# Designing a nanobody against a chalcone-flavanone isomerase

The target is a chalcone-flavanone isomerase from Planctomycetota, or possibly one domain of that protein. The site under study combines strands, loops and helices, and the binder is a nanobody (VHH) of 126 residues.

Target sequence: MLRRVLLCFFMFASIASTVHAEMGSQLKIGEQVLQLNGAGVRTKTFVQIYESGLYLQTPTQNAKAVLDGDELMAIRVRITSGFVNRASLVASLQEGLAQSTNGKPETLARETEQLQQALRDEVKKNDVFDFVYVPNKGLHVLKNGKVQGMIPGLAFKQALFGVWLSDSPVDKELRQAMLAGKHSSY

Starting nanobody: QVQLVESGGGPVEAGGSLRLSCAASGRISSSITLAWFRQAPGKEREFLSVLDWLLGAVSIADSVKGRFTMSRDPAKITVYLQMNGLKPEDTAVYYCAAIRKDTGSSTVRESLFDDWGQGTQVTVSS

Predicted complex (target, then binder):
Amino acid sequence: MLRRVLLCFFMFASIASTVHAEMGSQLKIGEQVLQLNGAGVRTKTFVQIYESGLYLQTPTQNAKAVLDGDELMAIRVRITSGFVNRASLVASLQEGLAQSTNGKPETLARETEQLQQALRDEVKKNDVFDFVYVPNKGLHVLKNGKVQGMIPGLAFKQALFGVWLSDSPVDKELRQAMLAGKHSSY
Amino acid sequence: QVQLVESGGGPVEAGGSLRLSCAASGRISSSITLAWFRQAPGKEREFLSVLDWLLGAVSIADSVKGRFTMSRDPAKITVYLQMNGLKPEDTAVYYCAAIRKDTGSSTVRESLFDDWGQGTQVTVSS
């Protein structure tokens, strides 16, 4: 128990230096190195709006293991369209959270407000967001390697990662790509 | 569920211009996608342009790029198709269509569209 807390503390001290690799094969968080489990492109009808990747300590194709896991993991999102701004990103995540909570997003209203505050700054093409879940702590939101906020609790991590990885994802092809596992050399 | 009403069609001489309007009403979400299609006599329905309301993004089919543009009125759910340099080959019934919810599709196809207008006739004389 104590060693996990110490590892989590050190991880955030180093996180800023590793953000420059967009969908690279690894993501360094403190002394820990996460492996790219899979990545794909989010397409909203006809617009490729971002790419996202799932980073894990150990590859898996099992969505439930990722969603329920109280372990270090991350989802990286890189904005690829100039049509995306703060308002549309926030609205897209809120719509995804409504789906991932089975139509009951109000059960996580406080956490959703904390996410909105972590996404308070202007959003533009090529911005990189890392949603880093730290065991026994919560979800850290990074923008271009800089911590913007932390939302406590495993429940919110399950809901937010569920936007991409639940049985009702925002993009089924993207979900499949993020859960590719041992095929991380895309 | 979403009602779509096209207007602005009619006769026009070759080389002329028309602006079509499509007013959307009913159960509309900010995630609506609106598109223009046309169908010439004896031909399959042809995609022309699409607008994602939330993003303000527009895509135009290559066959009409440079002549047609799509825009919107942010004050109401209305989209326009500005048609310039009209040719007899542009003679068709023009349809507005809508996708009510994000489908996650990477390709725009006719089967994605839930609701359709009745169409407006454009006739280009030579």
């Amino acid at each position: 128990m104590l060693r996990r807390v110490l590892l989590c503390f050190f991880m955030f001290a180093s996180i800023a230096s590793t953000v420059h690799a967009e969908m690279g094969s690894q993501l360094k968080i403190g002394e820990q190195v996460l492996q790219l489990n899979g990545a794909g492109v989010r397409t909203k009808t006809f617009v490729q709006i971002y790419e996202s990747g799932l980073y894990l300590q150990t590859p898996t194709q099992n969505a439930k293991a990722v969603l329920d896991g109280d372990e270090l993991m991350a989802i990286r999102v890189r904005i690829t369209s100039g049509f995306v701004n703060r308002a549309s990103l926030v609205a897209s995540l809120q719509e995804g959270l409504a789906q991932s909570t089975n139509g009951k997003p109000e059960t996580l209203a406080r956490e959703t407000e904390q996410l909105q505050q972590a996404l308070r700054d202007e959003v533009k093409k090529n911005d990189v967001f890392d949603f880093v879940y730290v065991p026994n702590k919560g979800l850290h939101v990074l923008k271009n390697g800089k911590v913007q906020g932390m939302i406590p609790g495993l429940a919110f991590k399950q809901a937010l990662f569920g936007v991409w990885l639940s049985d009702s994802p925002v993009d089924k092809e993207l979900r499949q790509a993020m859960l590719a596992g041992k095929h991380s050399s895309y | 569920q979403v009602q779509l009403v096209e207007s602005g069609g009619g006769p026009v001489e070759a080389g002329g211009s028309l602006r079509l309007s499509c007013a959307a009403s009913g159960r509309i979400s900010s995630s609506i996608t609106l598109a223009w299609f046309r169908q010439a006599p004896g031909k399959e329905r042809e995609f022309l342009s699409v607008l994602d309301w939330l993003l303000g993004a527009v895509s135009i089919a290559d066959s009409v790029k440079g002549r047609f543009t799509m825009s919107r009125d942010p004050a109401k759910i209305t989209v326009y198709l500005q048609m310039n340099g009209l040719k007899p080959e542009d003679t068709a019934v023009y349809y507005c269509a809508a996708i009510r919810k994000d489908t996650g599709s990477s390709t725009v196809r006719e089967s994605l569209f839930d609701d359709w207008g009745q169409g407006t006739q454009v006739t280009v004389s030579s």

On the target, the site takes in the strand and loop residues from R42 to I49, F83 with the helical stretch from S88 to E95, and V170 to K172. Numbering is sequential along each chain and follows no antibody scheme. All structures and binding outcomes here are computed, and none has been measured. Each design is made from the running best and compared with it, beginning with the starting nanobody.

## T33S

The binder's T33, in CDR1, only grazes the target's T45. In which direction does T33S push predicted binding?

Sharply upward. S33 hydrogen-bonds to T45 and packs against it. The binder's D52 does likewise, and its I99 reaches the target's F46, although packing of D52 on K44 and of S59 on F46 is lost. Serine keeps the hydroxyl but sheds a methyl group, which probably lets T45 settle closer. T33S is carried forward.

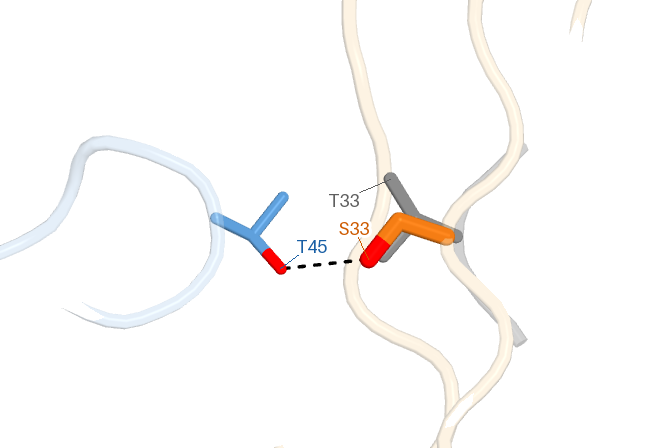
T33S beside the target's T45, with the old side chain in gray, the new one in orange and target residues in blue. Each close-up shows one of several predicted models, with close polar atoms joined by dashes; the discussion ignores those that don't recur across predictions.

## S106H

In CDR3, the binder's S106 brushes the target's T43 and F46. Could S106H boost binding?

No, predicted binding stays about level. H106 hydrogen-bonds to T43 and packs against T43 and E173. Their benefit may be offset by the cost of taking polar groups out of water. The edit is not kept.

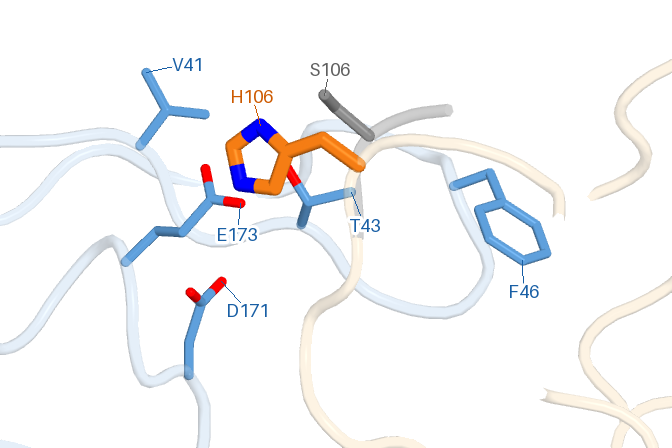
S106H among the target's V41, T43, F46, D171 and E173.

## V108K

The binder's V108, also in CDR3, rests against the target's F46. True or false: V108K changes predicted binding very little.

False; it deteriorates greatly. K108 finds no stable contact. The binder's D52 regains packing on K44, but S33 and V50 lose theirs on T45, and I99 on F46. A flexible, charged lysine is probably a poor replacement for compact valine against this aromatic ring. V108 stays.

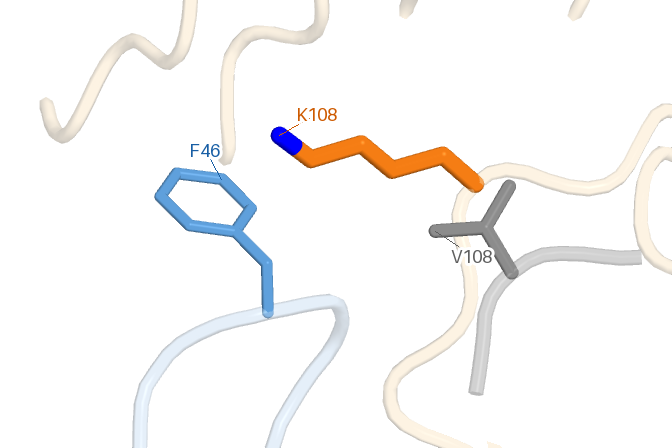
V108K beside the target's F46.

## G104T and S105W

In CDR3, the binder's G104 lightly touches the target's R42, T43, V170 and D171, while S105 skims T43 and F46. How would G104T with S105W change engagement with the target?

The pair is predicted to weaken it severely, and the variant cannot be placed on the target with confidence. The added bulk may crowd the loop, but neither edit can be blamed individually. Both are dropped.

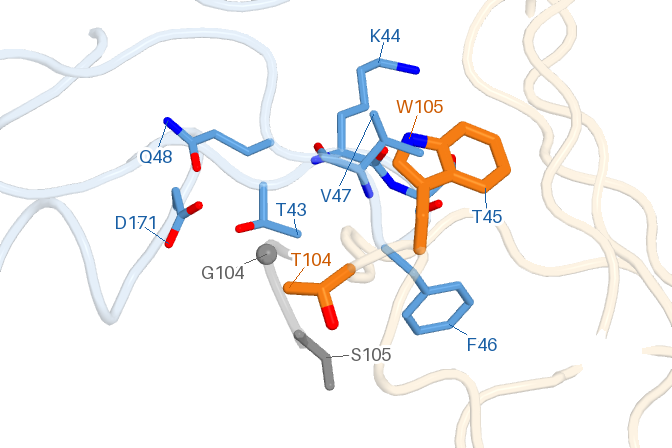
G104T and S105W, laid onto the earlier design's pose, near the target's T43 to Q48 and D171.

## L55I

The binder's L55, in CDR2, lies against the target's K44 and F83. How would L55I change the interaction?

It is expected to strengthen it. I55 keeps K44 and trades F83 for I49 and S88. The binder's D52 and L54 also gain packing on K44, and L54 on E95. Isoleucine is similarly hydrophobic but branches closer to the backbone, a shape that seems to seat CDR2 better. L55I joins T33S in the running best.

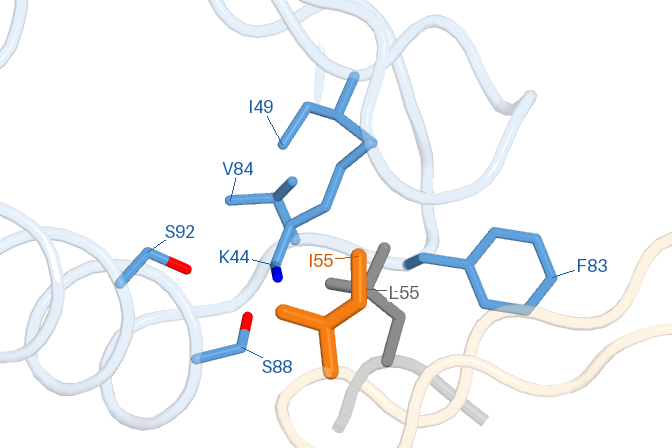
L55I among the target's K44, I49, F83, V84, S88 and S92.

## V58W

The binder's V58, in CDR2, makes only glancing contact with the target's F83. Does the V58W variant retain, exceed or fall short of the predicted binding of the running best?

It falls far short. W58 does pack against F83, so the contacts do not explain the loss. The large ring might disturb the shape of CDR2. V58 stays.

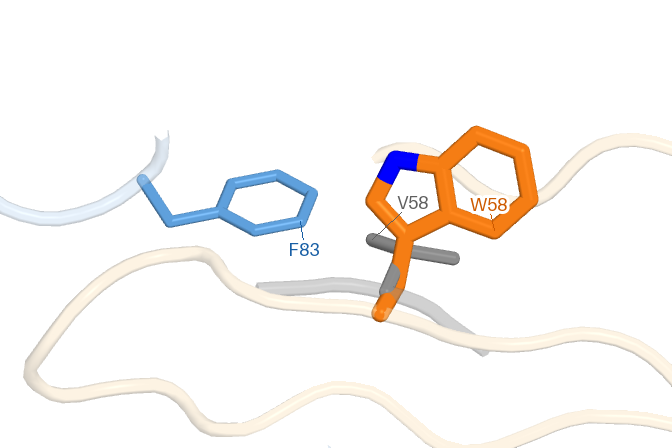
V58W beside the target's F83.

## D102H

The binder's D102, in CDR3, forms a salt bridge with the target's R42, packs against K44 and hydrogen-bonds to the backbone of T45. Which way does D102H move predicted binding?

Steeply downward, and no reliable pose emerges. Histidine lacks the negative charge that complements R42 and nearby K44, so the edit probably removes an anchor. D102 stays.

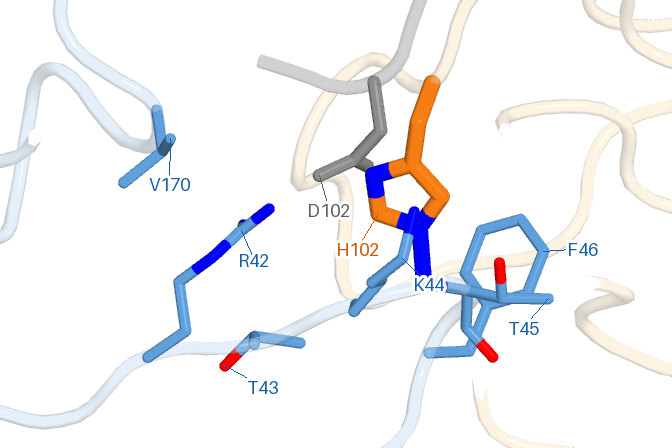
D102H near the target's R42 to F46 and V170.

## S105K

The binder's S105 has only faint contact with the target's T43 and F46. Could S105K improve binding?

No, it is predicted to reduce it. K105 touches the same residues just as faintly, so the contacts leave the cause open. An extra positive charge may be unwelcome near the target's basic residues. The edit is dropped.

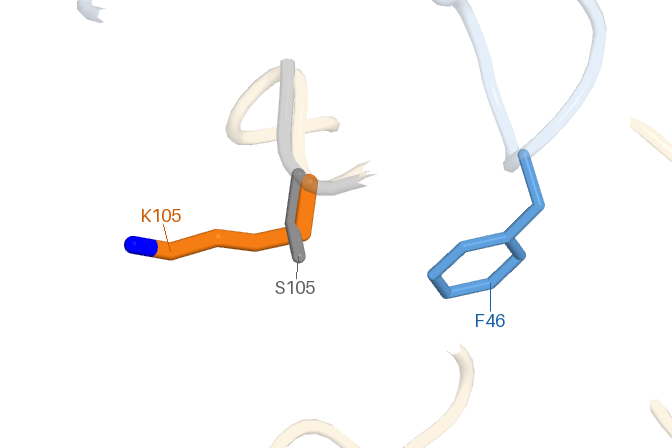
S105K beside the target's F46.

## I55E and G104A

The binder's I55 packs against the target's K44, I49 and S88, while G104 grazes R42, T43, V170, D171 and E173. True or false: I55E with G104A leaves predicted binding nearly unchanged.

False; it drops a long way. E55 still packs against K44 and I49, and adds a salt bridge to K44 and hydrogen bonds to S88 and S92. A104 packs against D171, and the binder's T103 and S105 gain backbone hydrogen bonds to T45 and F46. However, the binder's D52 loses its hold on T45, and L54 its packing on K44. Burying a charge at position 55 may cost more than the new bonds repay, but the two edits are not tested separately. Neither is kept.

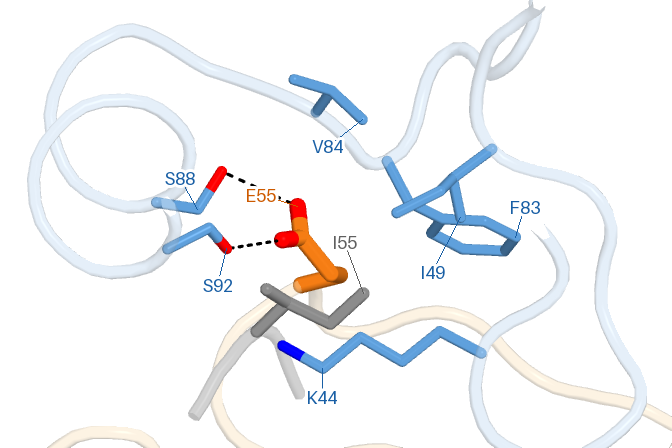
I55E among the target's K44, I49, F83, V84, S88 and S92.

## T103K

The binder's T103, in CDR3, shares a backbone hydrogen bond with the target's K172. What would T103K do to engagement with the target?

In the model, it weakens it. The backbone bond disappears and K103 merely brushes V170, D171 and K172, though the binder's K101 gains a hydrogen bond to the target's Q99. Lysine may shift the loop, perhaps through repulsion from K172. T103 stays.

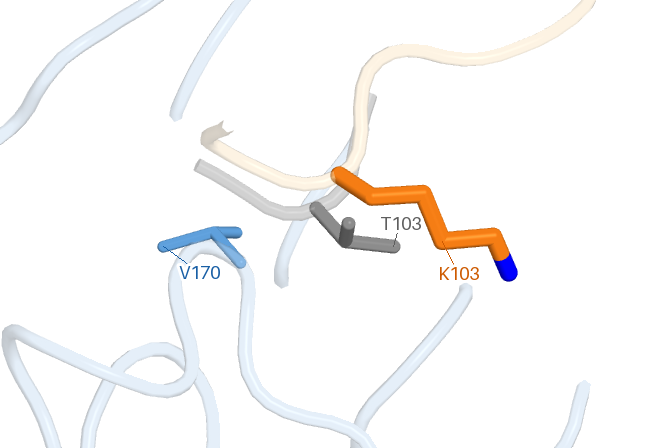
T103K beside the target's V170.

## V108Y

The binder's V108 packs against the target's F46 in the running best. How would V108Y alter the interaction?

It is predicted to weaken it greatly. The nanobody adopts a different pose, with Y108 just touching the target's K137 and M150, away from the original site. Tyrosine may be too large for the space beside F46. Together with the lysine result, this suggests a need for something compact and nonpolar, and V108 stays.

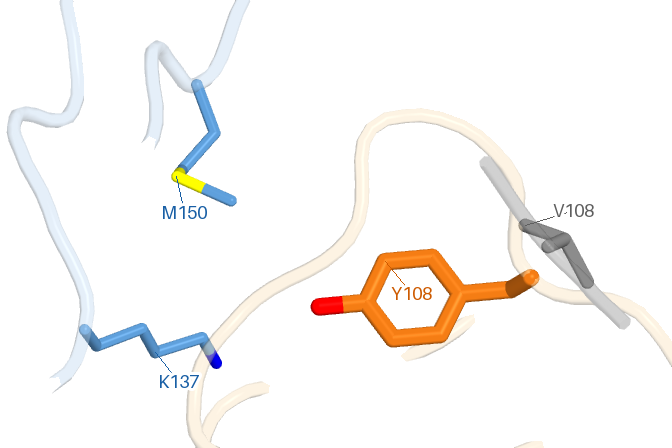
V108Y near the target's K137 and M150, with the old binder laid onto the new pose.

## S106D

The binder's S106 now skims the target's T43, F46 and E173. Would the S106D variant match, exceed or fall short of the running best in predicted binding?

It falls short by a wide margin. D106 still grazes T43 and F46, but no longer E173. Since the larger histidine is tolerated, charge is a likelier cause than size: the target's acidic D171 and E173 could repel aspartate. S106 stays.

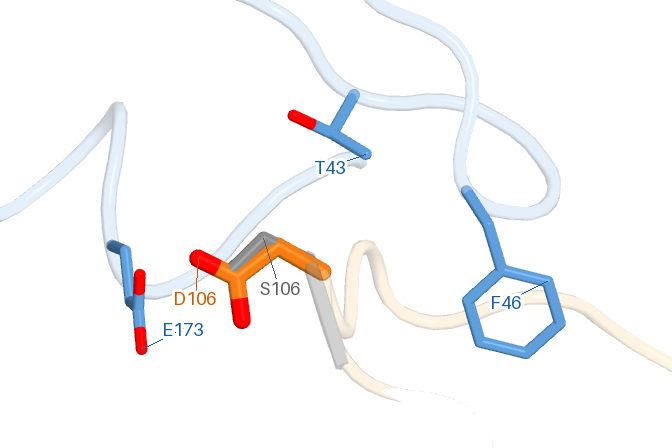
S106D near the target's T43, F46 and E173.

## S33T

The binder's S33 hydrogen-bonds to the target's T45 and packs against it. In which direction does S33T push predicted binding?

Far downward, leaving no trustworthy pose. This reverses the first edit with I55 now present, and it supports the inference that threonine's extra methyl group obstructs the fit around T45. S33 stays.

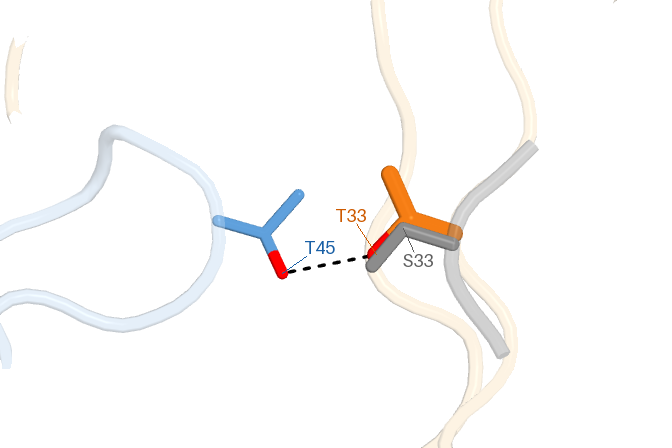
S33T beside the target's T45.

## L112V

The binder's L112, in CDR3, sits against the target's F46. Could L112V enhance binding?

No, a large reduction is predicted. V112 still packs against F46, so no lost contact accounts for the result. The shorter side chain may fill the space less well or give CDR3 less support. L112 stays.

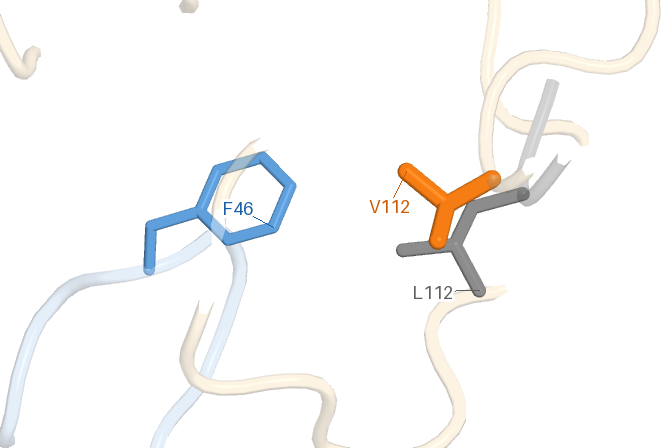
L112V beside the target's F46.

## G56N and G104S

The binder's G56, in CDR2, brushes the target's F83, and G104 lightly touches R42, T43, V170, D171 and E173. True or false: G56N with G104S makes little difference to predicted binding.

False; it improves. N56 still only brushes F83, while S104 packs against D171. The binder's T103 gains a backbone hydrogen bond to T45. Its D102 exchanges packing on K44 for a salt bridge, though it also comes near the like-charged E95. Packing of the binder's S33 on T45 and A57 on V47 is lost.

Replacing glycines may steady the loops, but neither edit can be credited alone. The D171 contact and T45 backbone bond also appear with I55E and G104A, so they do not guarantee a gain. Both G56N and G104S are carried forward.

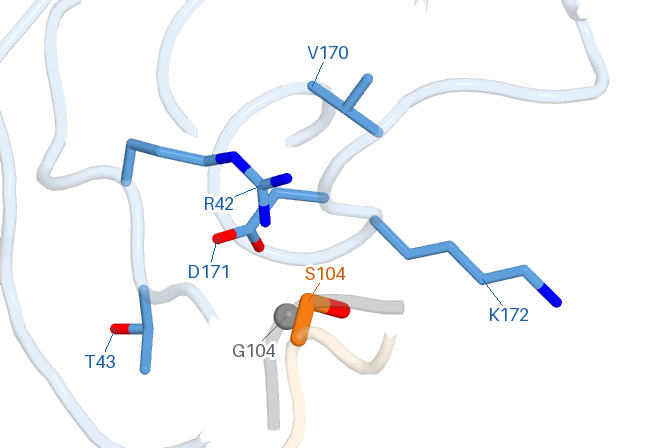
G104S among the target's R42, T43, V170, D171 and K172.

## D102Y and S106L

The binder's D102 now forms salt bridges with the target's R42 and K44 and lies near E95, while S106 grazes T43 and F46. How would D102Y with S106L affect engagement?

The pair is expected to weaken it greatly. The pose changes: Y102 packs against the target's K137 and M150, while L106 packs against R110 and P152 and makes a backbone hydrogen bond to Q114. Losing the salt bridges is a plausible cause, consistent with D102H, although S106L may contribute. Neither edit is kept.

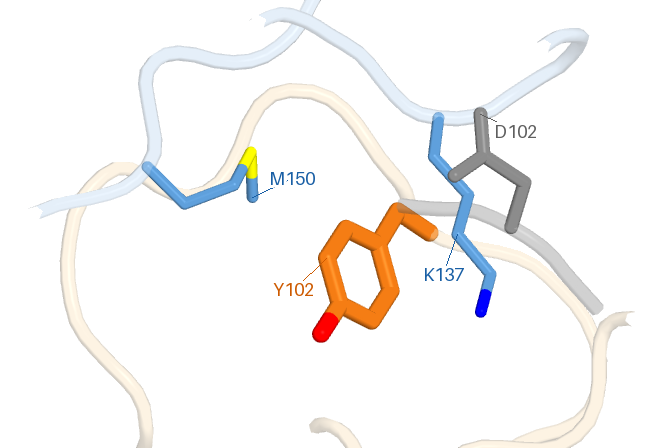
D102Y near the target's K137 and M150, with the old binder laid onto the new pose.

## S104N

The binder's S104 packs against the target's D171. How would S104N change the interaction?

It would weaken it, according to the prediction. N104 keeps the packing and adds a hydrogen bond to D171, while the binder's S105 gains packing and a backbone hydrogen bond with F46. These contacts do not explain the decline, though the larger side chain may strain the loop. S104 stays.

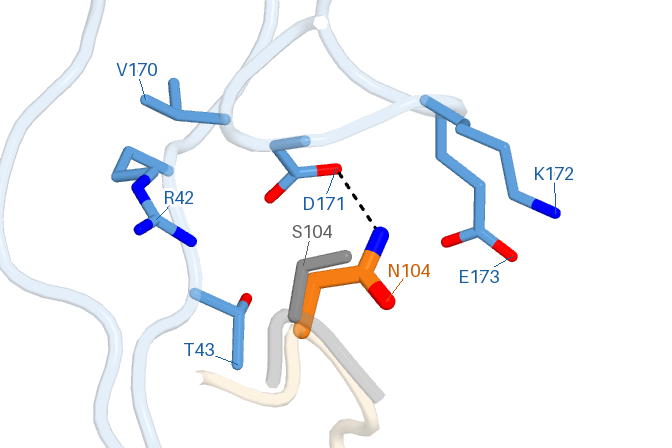
S104N among the target's R42, T43 and V170 to E173.

## The final design

The best design overall carries T33S, L55I, G56N and G104S. Its interface is modelled with confidence, and it is predicted to bind far better than the starting nanobody.

Final nanobody: QVQLVESGGGPVEAGGSLRLSCAASGRISSSISLAWFRQAPGKEREFLSVLDWLINAVSIADSVKGRFTMSRDPAKITVYLQMNGLKPEDTAVYYCAAIRKDTSSSTVRESLFDDWGQGTQVTVSS

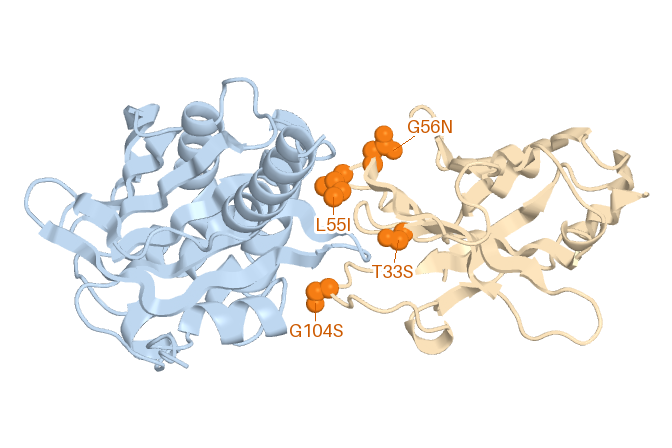
The whole final complex, with the target in pale blue, the binder in pale orange and side chains that differ from the start as orange spheres.

## What this target wants from a binder

The predictions favor a close fit around the target's R42 to F46. T45 takes hydrogen bonds from the binder's S33, D52 and T103 backbone, with serine strongly preferred to threonine at position 33. F46 is met by the binder's nonpolar V50, I99, V108 and L112, where compact valine suits position 108 and the longer leucine suits 112. The target's R42 and K44 pair with acidic side chains, both with the binder's D102 and K44 also with D52.

Toward the helix, the models favor isoleucine at binder position 55, against the target's K44, I49 and S88. The binder's L54 and A57 add packing, and its S31 hydrogen-bonds to the target's E95. Serine is preferred to asparagine at binder position 104, beside the target's D171, though its advantage over glycine is seen only together with N56.

The predictions argue against replacing the binder's D102, and against lysine at 103, 105 or 108, aspartate at 106, tryptophan at 58 and tyrosine at 108. Extra contacts alone are a poor guide here, since several designs gain them while predicted binding stays level or falls.